The target is a putative DNA-binding transcriptional regulator from Dermacoccaceae, or possibly one domain of it.

Target sequence: MPTDLADIQTALRELGLTSYEAKAYAVLVQRNSATAVELARRAVIPRQRIYDVVDGLVQRGLVRPISGDVASFAATDPRVAIAGLIAEHRERFSRLARNADEASETLSGLWHSGQQEQAPLAFVEFLRDPASLGARFVDLQRRATKSMLLFTRRPYVVEDNTIGLEATRRIAEAGGDVRCCYEADILDSAESIQEIAQFDAAGERGRIVASVPMKLCLVDDSYALFSLTDPVAGGLTATNVLVEHPDLARSLSYAFEALWATGRPILDAAREAGHDI

Starting binder: SKKKIKKELKENLPYLSYTLSLVEEEIKRLKKKKKKDDDDDDAEELEEEIKRYGLFYDFLKSLYKIFYKAAKSKDPKESLFAIFFGDDDDDD

The two are predicted to dock like this:
Amino acid sequence: MPTDLADIQTALRELGLTSYEAKAYAVLVQRNSATAVELARRAVIPRQRIYDVVDGLVQRGLVRPISGDVASFAATDPRVAIAGLIAEHRERFSRLARNADEASETLSGLWHSGQQEQAPLAFVEFLRDPASLGARFVDLQRRATKSMLLFTRRPYVVEDNTIGLEATRRIAEAGGDVRCCYEADILDSAESIQEIAQFDAAGERGRIVASVPMKLCLVDDSYALFSLTDPVAGGLTATNVLVEHPDLARSLSYAFEALWATGRPILDAAREAGHDI
Amino acid sequence: SKKKIKKELKENLPYLSYTLSLVEEEIKRLKKKKKKDDDDDDAEELEEEIKRYGLFYDFLKSLYKIFYKAAKSKDPKESLFAIFFGDDDDDD
């Protein structure tokens, strides 16, 4: 039982009592009453501190004064007193949580204003090399939660399908939207058709179209990754652009929908072309 | 459907116009900075950045024109398809 008393004092301090308050309450609980002088002696509290300590305990509702010739103090029922301390902490936490919600909304608004005012094109990132492009594409696939809409076109690069398939399954299982427009020359590659069949099984809807105007990846109506070619230099000098801008991403989604409407299911087209799927 | 697409195209034109103005101002800022900088390496990097923003501007301008035409077309299905996915070299 000696370790139980030290544990009780530690628990009382975690509930907001000072060290002296915890000591005094633990002593007083074991008695029907005590004077301040008796309590100071038994709890080993300096006489100059005991009245402040007892006042703190009275204010918290753990101790009550007893009327008489000599002022005495009694502990409140520990079950009631501790329940009161917990209720006070719950109320304080509830106030803190409400204040945190309000602060978060205000700070988010200020953060958005600062992004626009200090660097009005901060939402645009040029991706100057294949490693940067690859890293950002992987990042977009990993963060995607609601939708992924793609235009694909030559040159075709066989990518590690693991991340793309995982993203497709995750979005589709959540009831989201994964769609891809494929150029008709994809039908020339049996390997590509087998990979498309894997994406279809994961929940992608694919359509074949005559041509696409560019490579495009739209994520969650907020991100657009696309390639621009210099008309003079051609495709070898493509400029890859990532934008984080819901209004611009929405604008590009209308271009996606217009092209999508002209297409037909890719696996139907593949079977008609003789692929074994 | 087509009426919904036309309405949404109209609602997006101001966003494209605003983005175009931001890109135009950045190109002007970079050109001004290039004129002040005598270092050939810094001038070359600024010229490459100007080219990148120029391509982006041209893309946004083309997108704006396509959406503008489709939003004002009496036959938005035919207009949107022909304008957006038509050959710019052919007047189809």

All structures and binding effects here are computed predictions, not measurements.

What do Glu26→Asp, Phe56→Ile and Phe67→Leu do to the binder? Glu26 touches the target's Leu121, and Phe67 its Ser251 and Tyr254. Phe56, on helix 2, sits among the target's Val124, Phe126, Phe226, Val241, Val243 and Leu248. Predicted affinity falls sharply, and the model cannot place the variant reliably. Isoleucine may underfill that hydrophobic pocket, though all three substitutions could contribute.

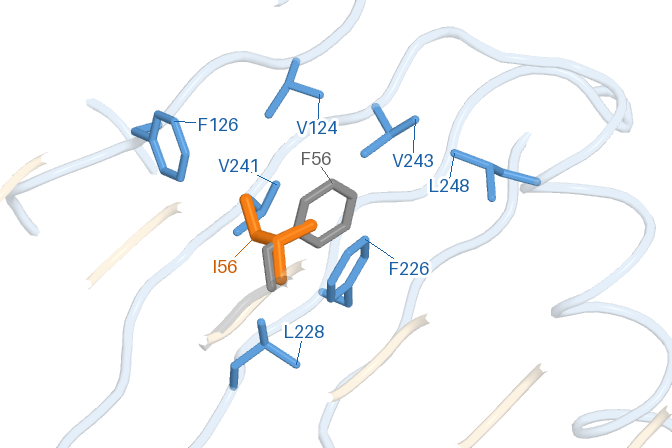
Phe56→Ile near the target's Val124, Phe126 and Phe226, with the old side chain gray, the new one orange and target residues blue. Throughout, dashed lines are the polar contacts of just the one model drawn; only those that persist from model to model count as bonds in the text.

How about Glu8→Asn, Leu9→Met and Phe59→Met? Glu8 and Leu9, on helix 1, rest against the target's Tyr254, while Phe59 meets its Met214, Phe226, Leu228 and Leu252. Predicted affinity holds roughly steady, so the start remains the working design. Both helix 1 positions keep the tyrosine, and Asn8 adds a hydrogen bond to it. Met59 retains Phe226 and Leu228, suggesting that a flexible hydrophobic chain can partly replace the ring.

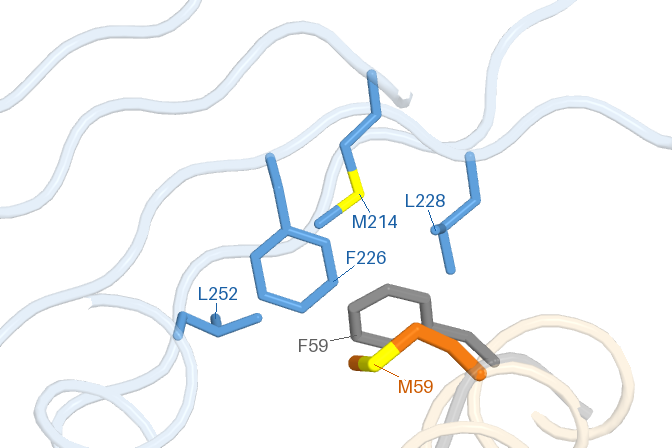
Phe59→Met beside the target's Met214, Phe226, Leu228 and Leu252.

What follows from Leu22→Phe, Phe56→Tyr and Leu63→Phe? Leu22 contacts the target's Leu121, Phe56 occupies the pocket, and Leu63 grazes the target's Ser251 and Leu252. This variant is far less likely to bind, by the model. Both new phenylalanines gain contacts, but Tyr56 and the binder's Leu60 lose the target's Leu248. A hydroxyl in such greasy surroundings is a plausible cost.

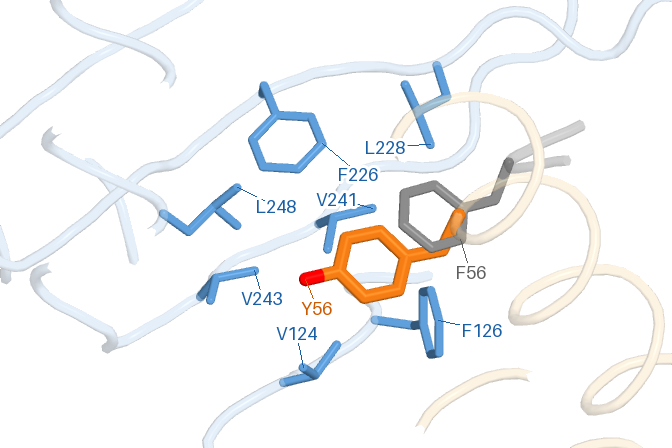
Phe56→Tyr among the target's Phe126, Phe226, Val243 and Leu248.

How does helix 2 respond to Leu55→Gln, Phe56→Ile and Leu60→Ile? Flanking Phe56, Leu55 lies against the target's Asp230 and Leu60 against its Leu248. Predicted affinity drops steeply, with no dependable bound arrangement. Ile56 is common to both variants that behave this way, which points toward it without isolating it.

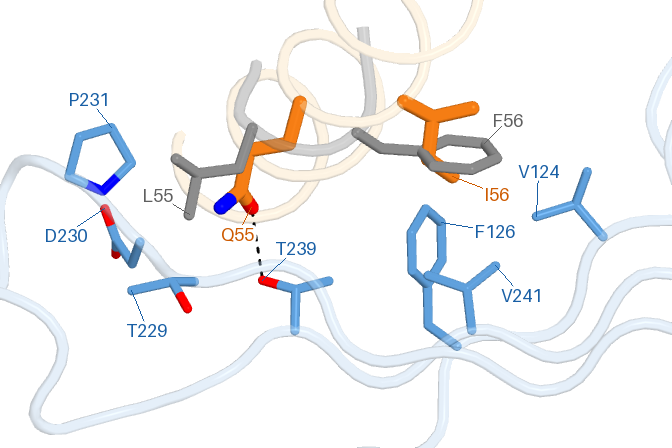
Phe56→Ile and Leu55→Gln near the target's Phe126, Asp230 and Val241.

What happens with Tyr15→Pro, Phe67→Met and Phe81→Ala? These aromatics, one per helix, touch the target's Asp247, its Ser251 and Tyr254, and its Thr262, respectively. The variant is more likely to bind, by the model, and becomes the working design. Pro15 keeps Asp247, Met67 keeps Ser251, and Ala81 brushes Ala258. The binder's Thr19 now reaches the target's Phe123 and hydrogen-bonds to its His245. Shedding bulk may let the helices settle closer, but no single substitution can take the credit.

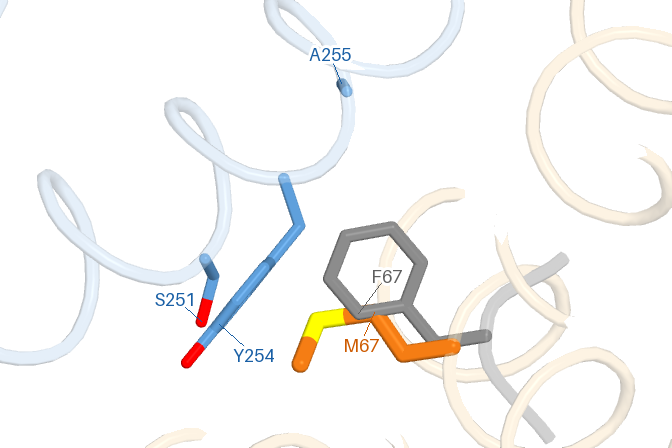
Phe67→Met beside the target's Ser251, Tyr254 and Ala255.

Where do Tyr53→Val, Phe59→Val and Leu80→Phe lead? Tyr53 spans the target's Leu121 and Phe126, Phe59 fills the patch around its Leu228, and Leu80, on helix 3, touches its Tyr254. Predicted affinity falls a long way. Val53 keeps only Phe126 and Val59 only Leu228. Although Phe80 adds the target's Ala255 and Ala258, the short valines probably leave gaps in the core.

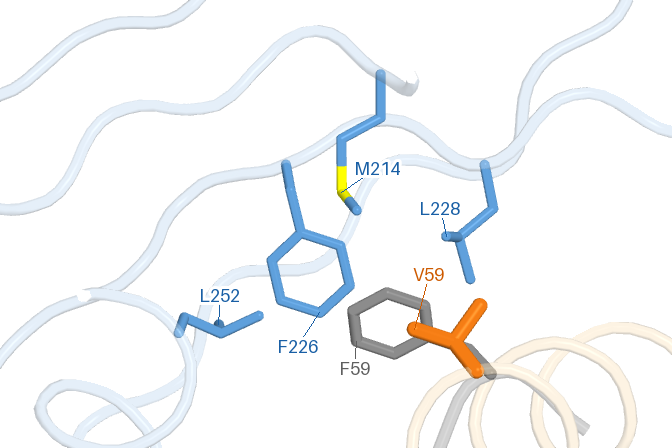
Phe59→Val with the target's Met214, Phe226, Leu228 and Leu252.

What about Leu9→Ala, Leu22→Phe and Leu55→Tyr? Leu9 leans on the target's Tyr254, Leu22 on its Pro120 and Leu121, and Leu55 now skims the loop around its Asp230. By the model, binding becomes much less likely. Phe22 keeps its partners and Tyr55 hydrogen-bonds to Asp230, but Ala9 loses steady contact and Phe56 slips from the target's Leu248. Uncovering Tyr254 or crowding the loop could be responsible.

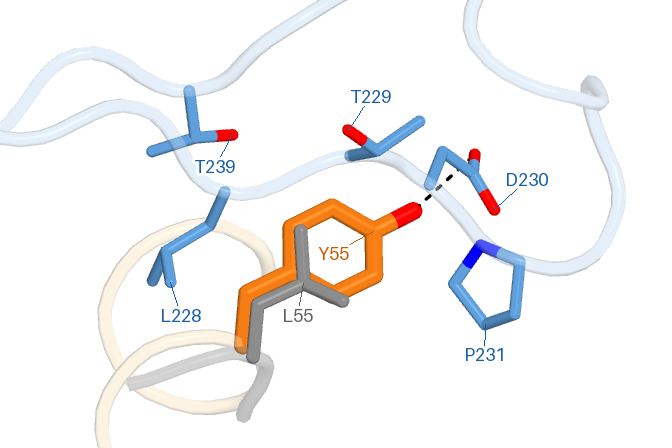
Leu55→Tyr near the target's Leu228, Asp230 and Pro231.

How do Leu9→Met, Val23→Gly and Phe84→Tyr fare? Leu9 contacts the target's Tyr254, Val23 lightly touches its Leu121, and Phe84 covers its Ala255. Predicted affinity falls. Met9 and Gly23 keep those contacts and Tyr84 adds the target's Pro213, while the binder's Glu8 leaves Tyr254. Since Met9 was tolerated earlier, a helix-loosening glycine or a poorly accommodated hydroxyl is the likelier cause.

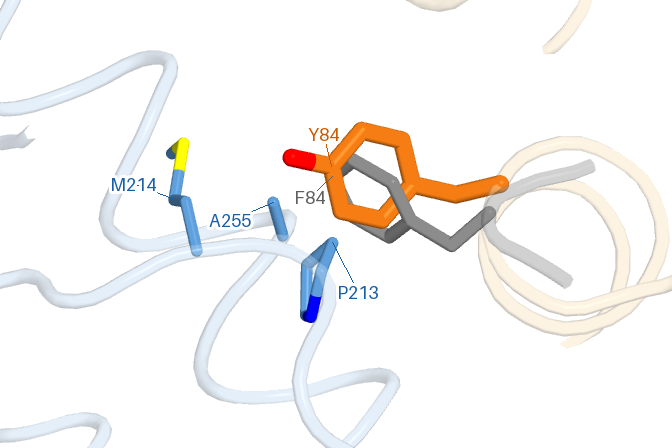
Phe84→Tyr beside the target's Pro213, Met214 and Ala255.

What comes of Tyr53→Gln, Leu80→Val and Phe85→Asn? Tyr53 bridges the target's Leu121 and Phe126, Leu80 meets its Tyr254, and Phe85 its Leu259. The variant is less likely to bind, by the model. Gln53 loses Leu121, Val80 trades Tyr254 for Ala255 and Ala258, and Asn85 only grazes the target's Ser211. Phe56 and Leu60 also lose the target's Leu248, so thinner hydrophobic coverage is a reasonable explanation.

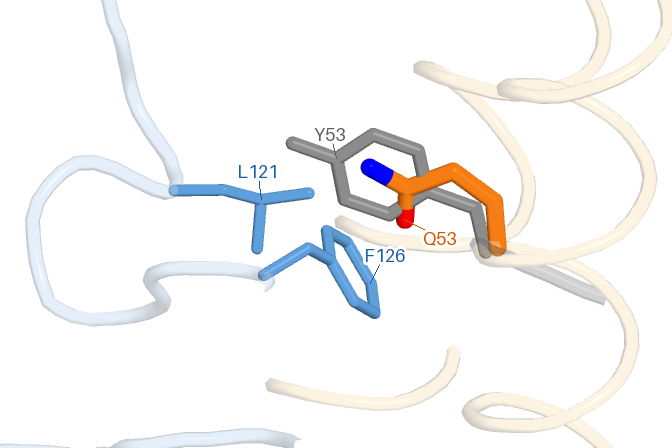
Tyr53→Gln next to the target's Leu121 and Phe126.

What is the effect of Leu22→Phe, Val23→Ala and Phe85→Ala? Leu22 and Val23 face the target's Pro120–Leu121 loop, and Phe85 its Leu259. Predicted affinity is essentially unchanged, and the working design stays. Phe22 and Ala23 preserve the loop contacts, while Ala85 has no lasting partner. The ring at 85 thus looks dispensable, and Phe22 is unlikely to explain the earlier large drops alone.

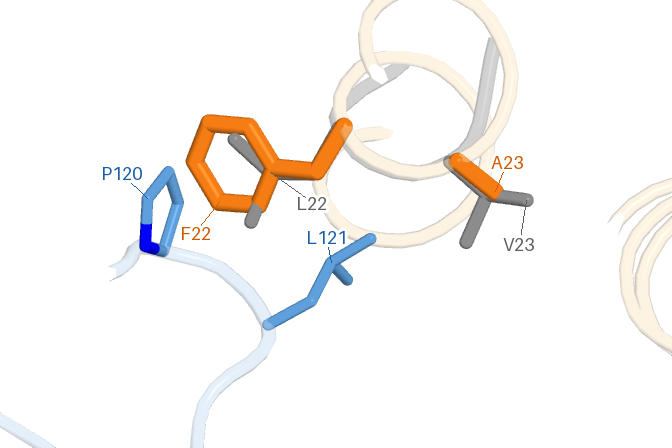
Leu22→Phe and Val23→Ala at the target's Pro120 and Leu121.

What do Leu16→Phe, Phe59→Ile and Leu63→Pro bring? Leu16 brushes the target's Leu248, and Phe59 and Leu63 share its Leu252. The model makes this variant far less likely to bind. Phe16 gains contacts, but Ile59 loses Phe226 and Leu252. Pro63 reaches the target's Met214 and Leu252, yet proline probably distorts helix 2 just where it carries the core side chains.

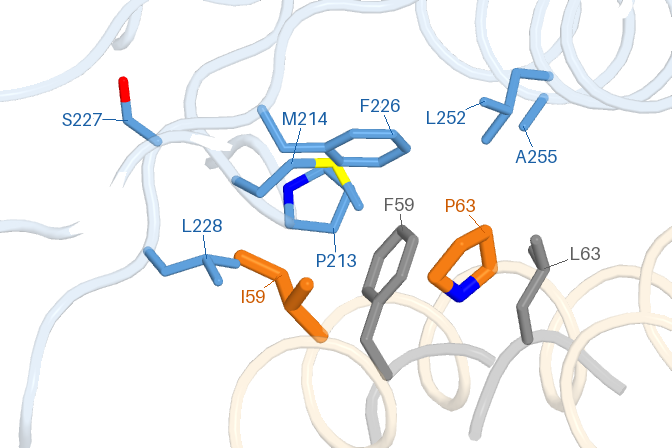
Phe59→Ile and Leu63→Pro near the target's Met214, Phe226, Leu228 and Leu252.

How do Leu9→Met, Glu45→Asp and Arg52→Leu play out? Leu9 touches the target's Tyr254, and Glu45 forms a salt bridge with its Arg128. Arg52 lies on the target's Phe126 and Thr239, close to that same positive Arg128. Predicted affinity stays about level, and nothing is carried forward. Met9 and Leu52 keep their neighbors, but the shorter Asp45 loses the bridge, perhaps canceling any relief from charge repulsion.

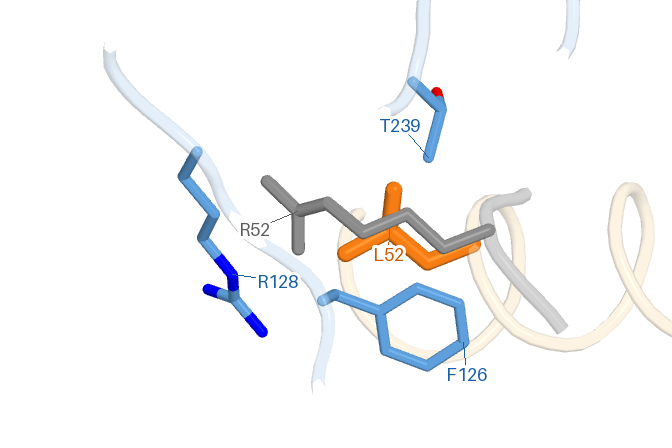
Arg52→Leu beside the target's Phe126, Arg128 and Thr239.

And what of Asn12→Lys, Arg52→Glu and Phe85→Leu? Asn12 hovers near the target's Asp247, Arg250, Ser251 and Tyr254. Arg52 faces the target's Arg128, and Phe85 its Leu259. Predicted affinity rises, making this the working design. Lys12 forms a salt bridge with Asp247, and Glu52 forms one with Arg128 while keeping Phe126 and Thr239. Leu85 makes only glancing contacts, so better charge matching is the likely reason, though neither bridge is tested alone.

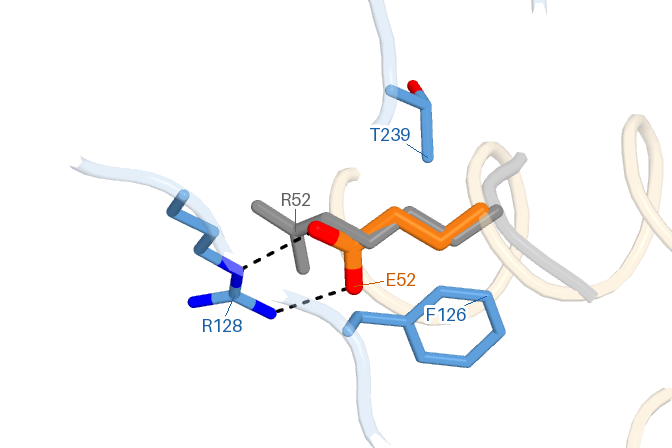
Arg52→Glu with the target's Phe126, Arg128 and Thr239.

What changes with Lys12→Gln, Leu16→Ile and Lys77→Arg? Lys12 pairs with the target's Asp247, Leu16 rests on its Leu248, and Lys77 skims its Ala258. The variant is about as likely to bind, by the model, and is not kept. Gln12 swaps the salt bridge for a hydrogen bond to the target's Ser251, which may compensate, while Ile16 and Arg77 touch only lightly. The Thr19–His245 bond and the Phe56–Leu248 contact also disappear, so neither seems essential.

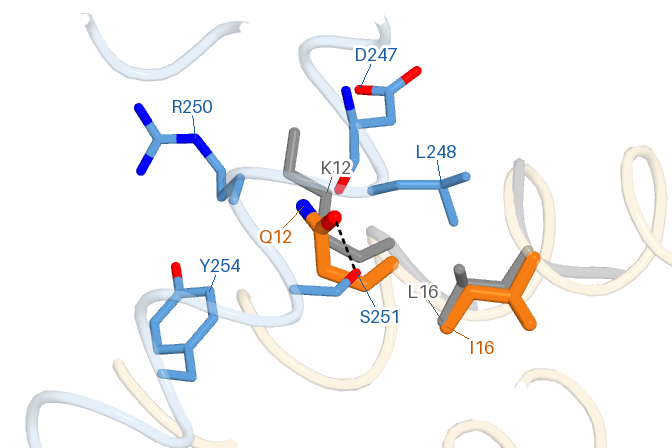
Lys12→Gln and Leu16→Ile near the target's Asp247, Leu248, Arg250 and Ser251.

The best design combines Tyr15→Pro, Phe67→Met and Phe81→Ala with Asn12→Lys, Arg52→Glu and Phe85→Leu. Its predicted affinity is far above the starting design's, and its interface is modeled with confidence.

Final binder: SKKKIKKELKEKLPPLSYTLSLVEEEIKRLKKKKKKDDDDDDAEELEEEIKEYGLFYDFLKSLYKIMYKAAKSKDPKESLAAIFLGDDDDDD

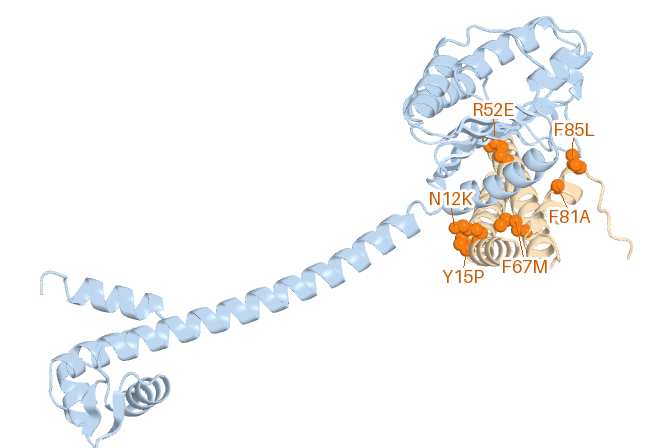
The whole final complex, with the target pale blue, the binder pale orange and side chains that differ from the start as orange spheres.

For this target, the predictions favor a hydrophobic core on an unbroken helix 2, with the caveat that every substitution was tested in company. They favor Phe56 in the pocket around the target's Phe126 and Phe226, Phe or Met at 59 against Leu228, and Tyr53 across Leu121 and Phe126. On the other helices, they favor Leu or Met at 9 and Leu80 against the target's Tyr254, and Phe84 over its Ala255.

At the edges, the model prefers acidic side chains at binder positions 45 and 52 facing the target's Arg128, and Lys or Gln at 12 near its Asp247 and Ser251. Large aromatics appear unnecessary at 15, 67, 81 and 85. The predictions argue against Ile or Tyr at 56, Val or Ile at 59, smaller side chains at 53, Gln or Tyr at 55, and helix breakers at 23 or 63.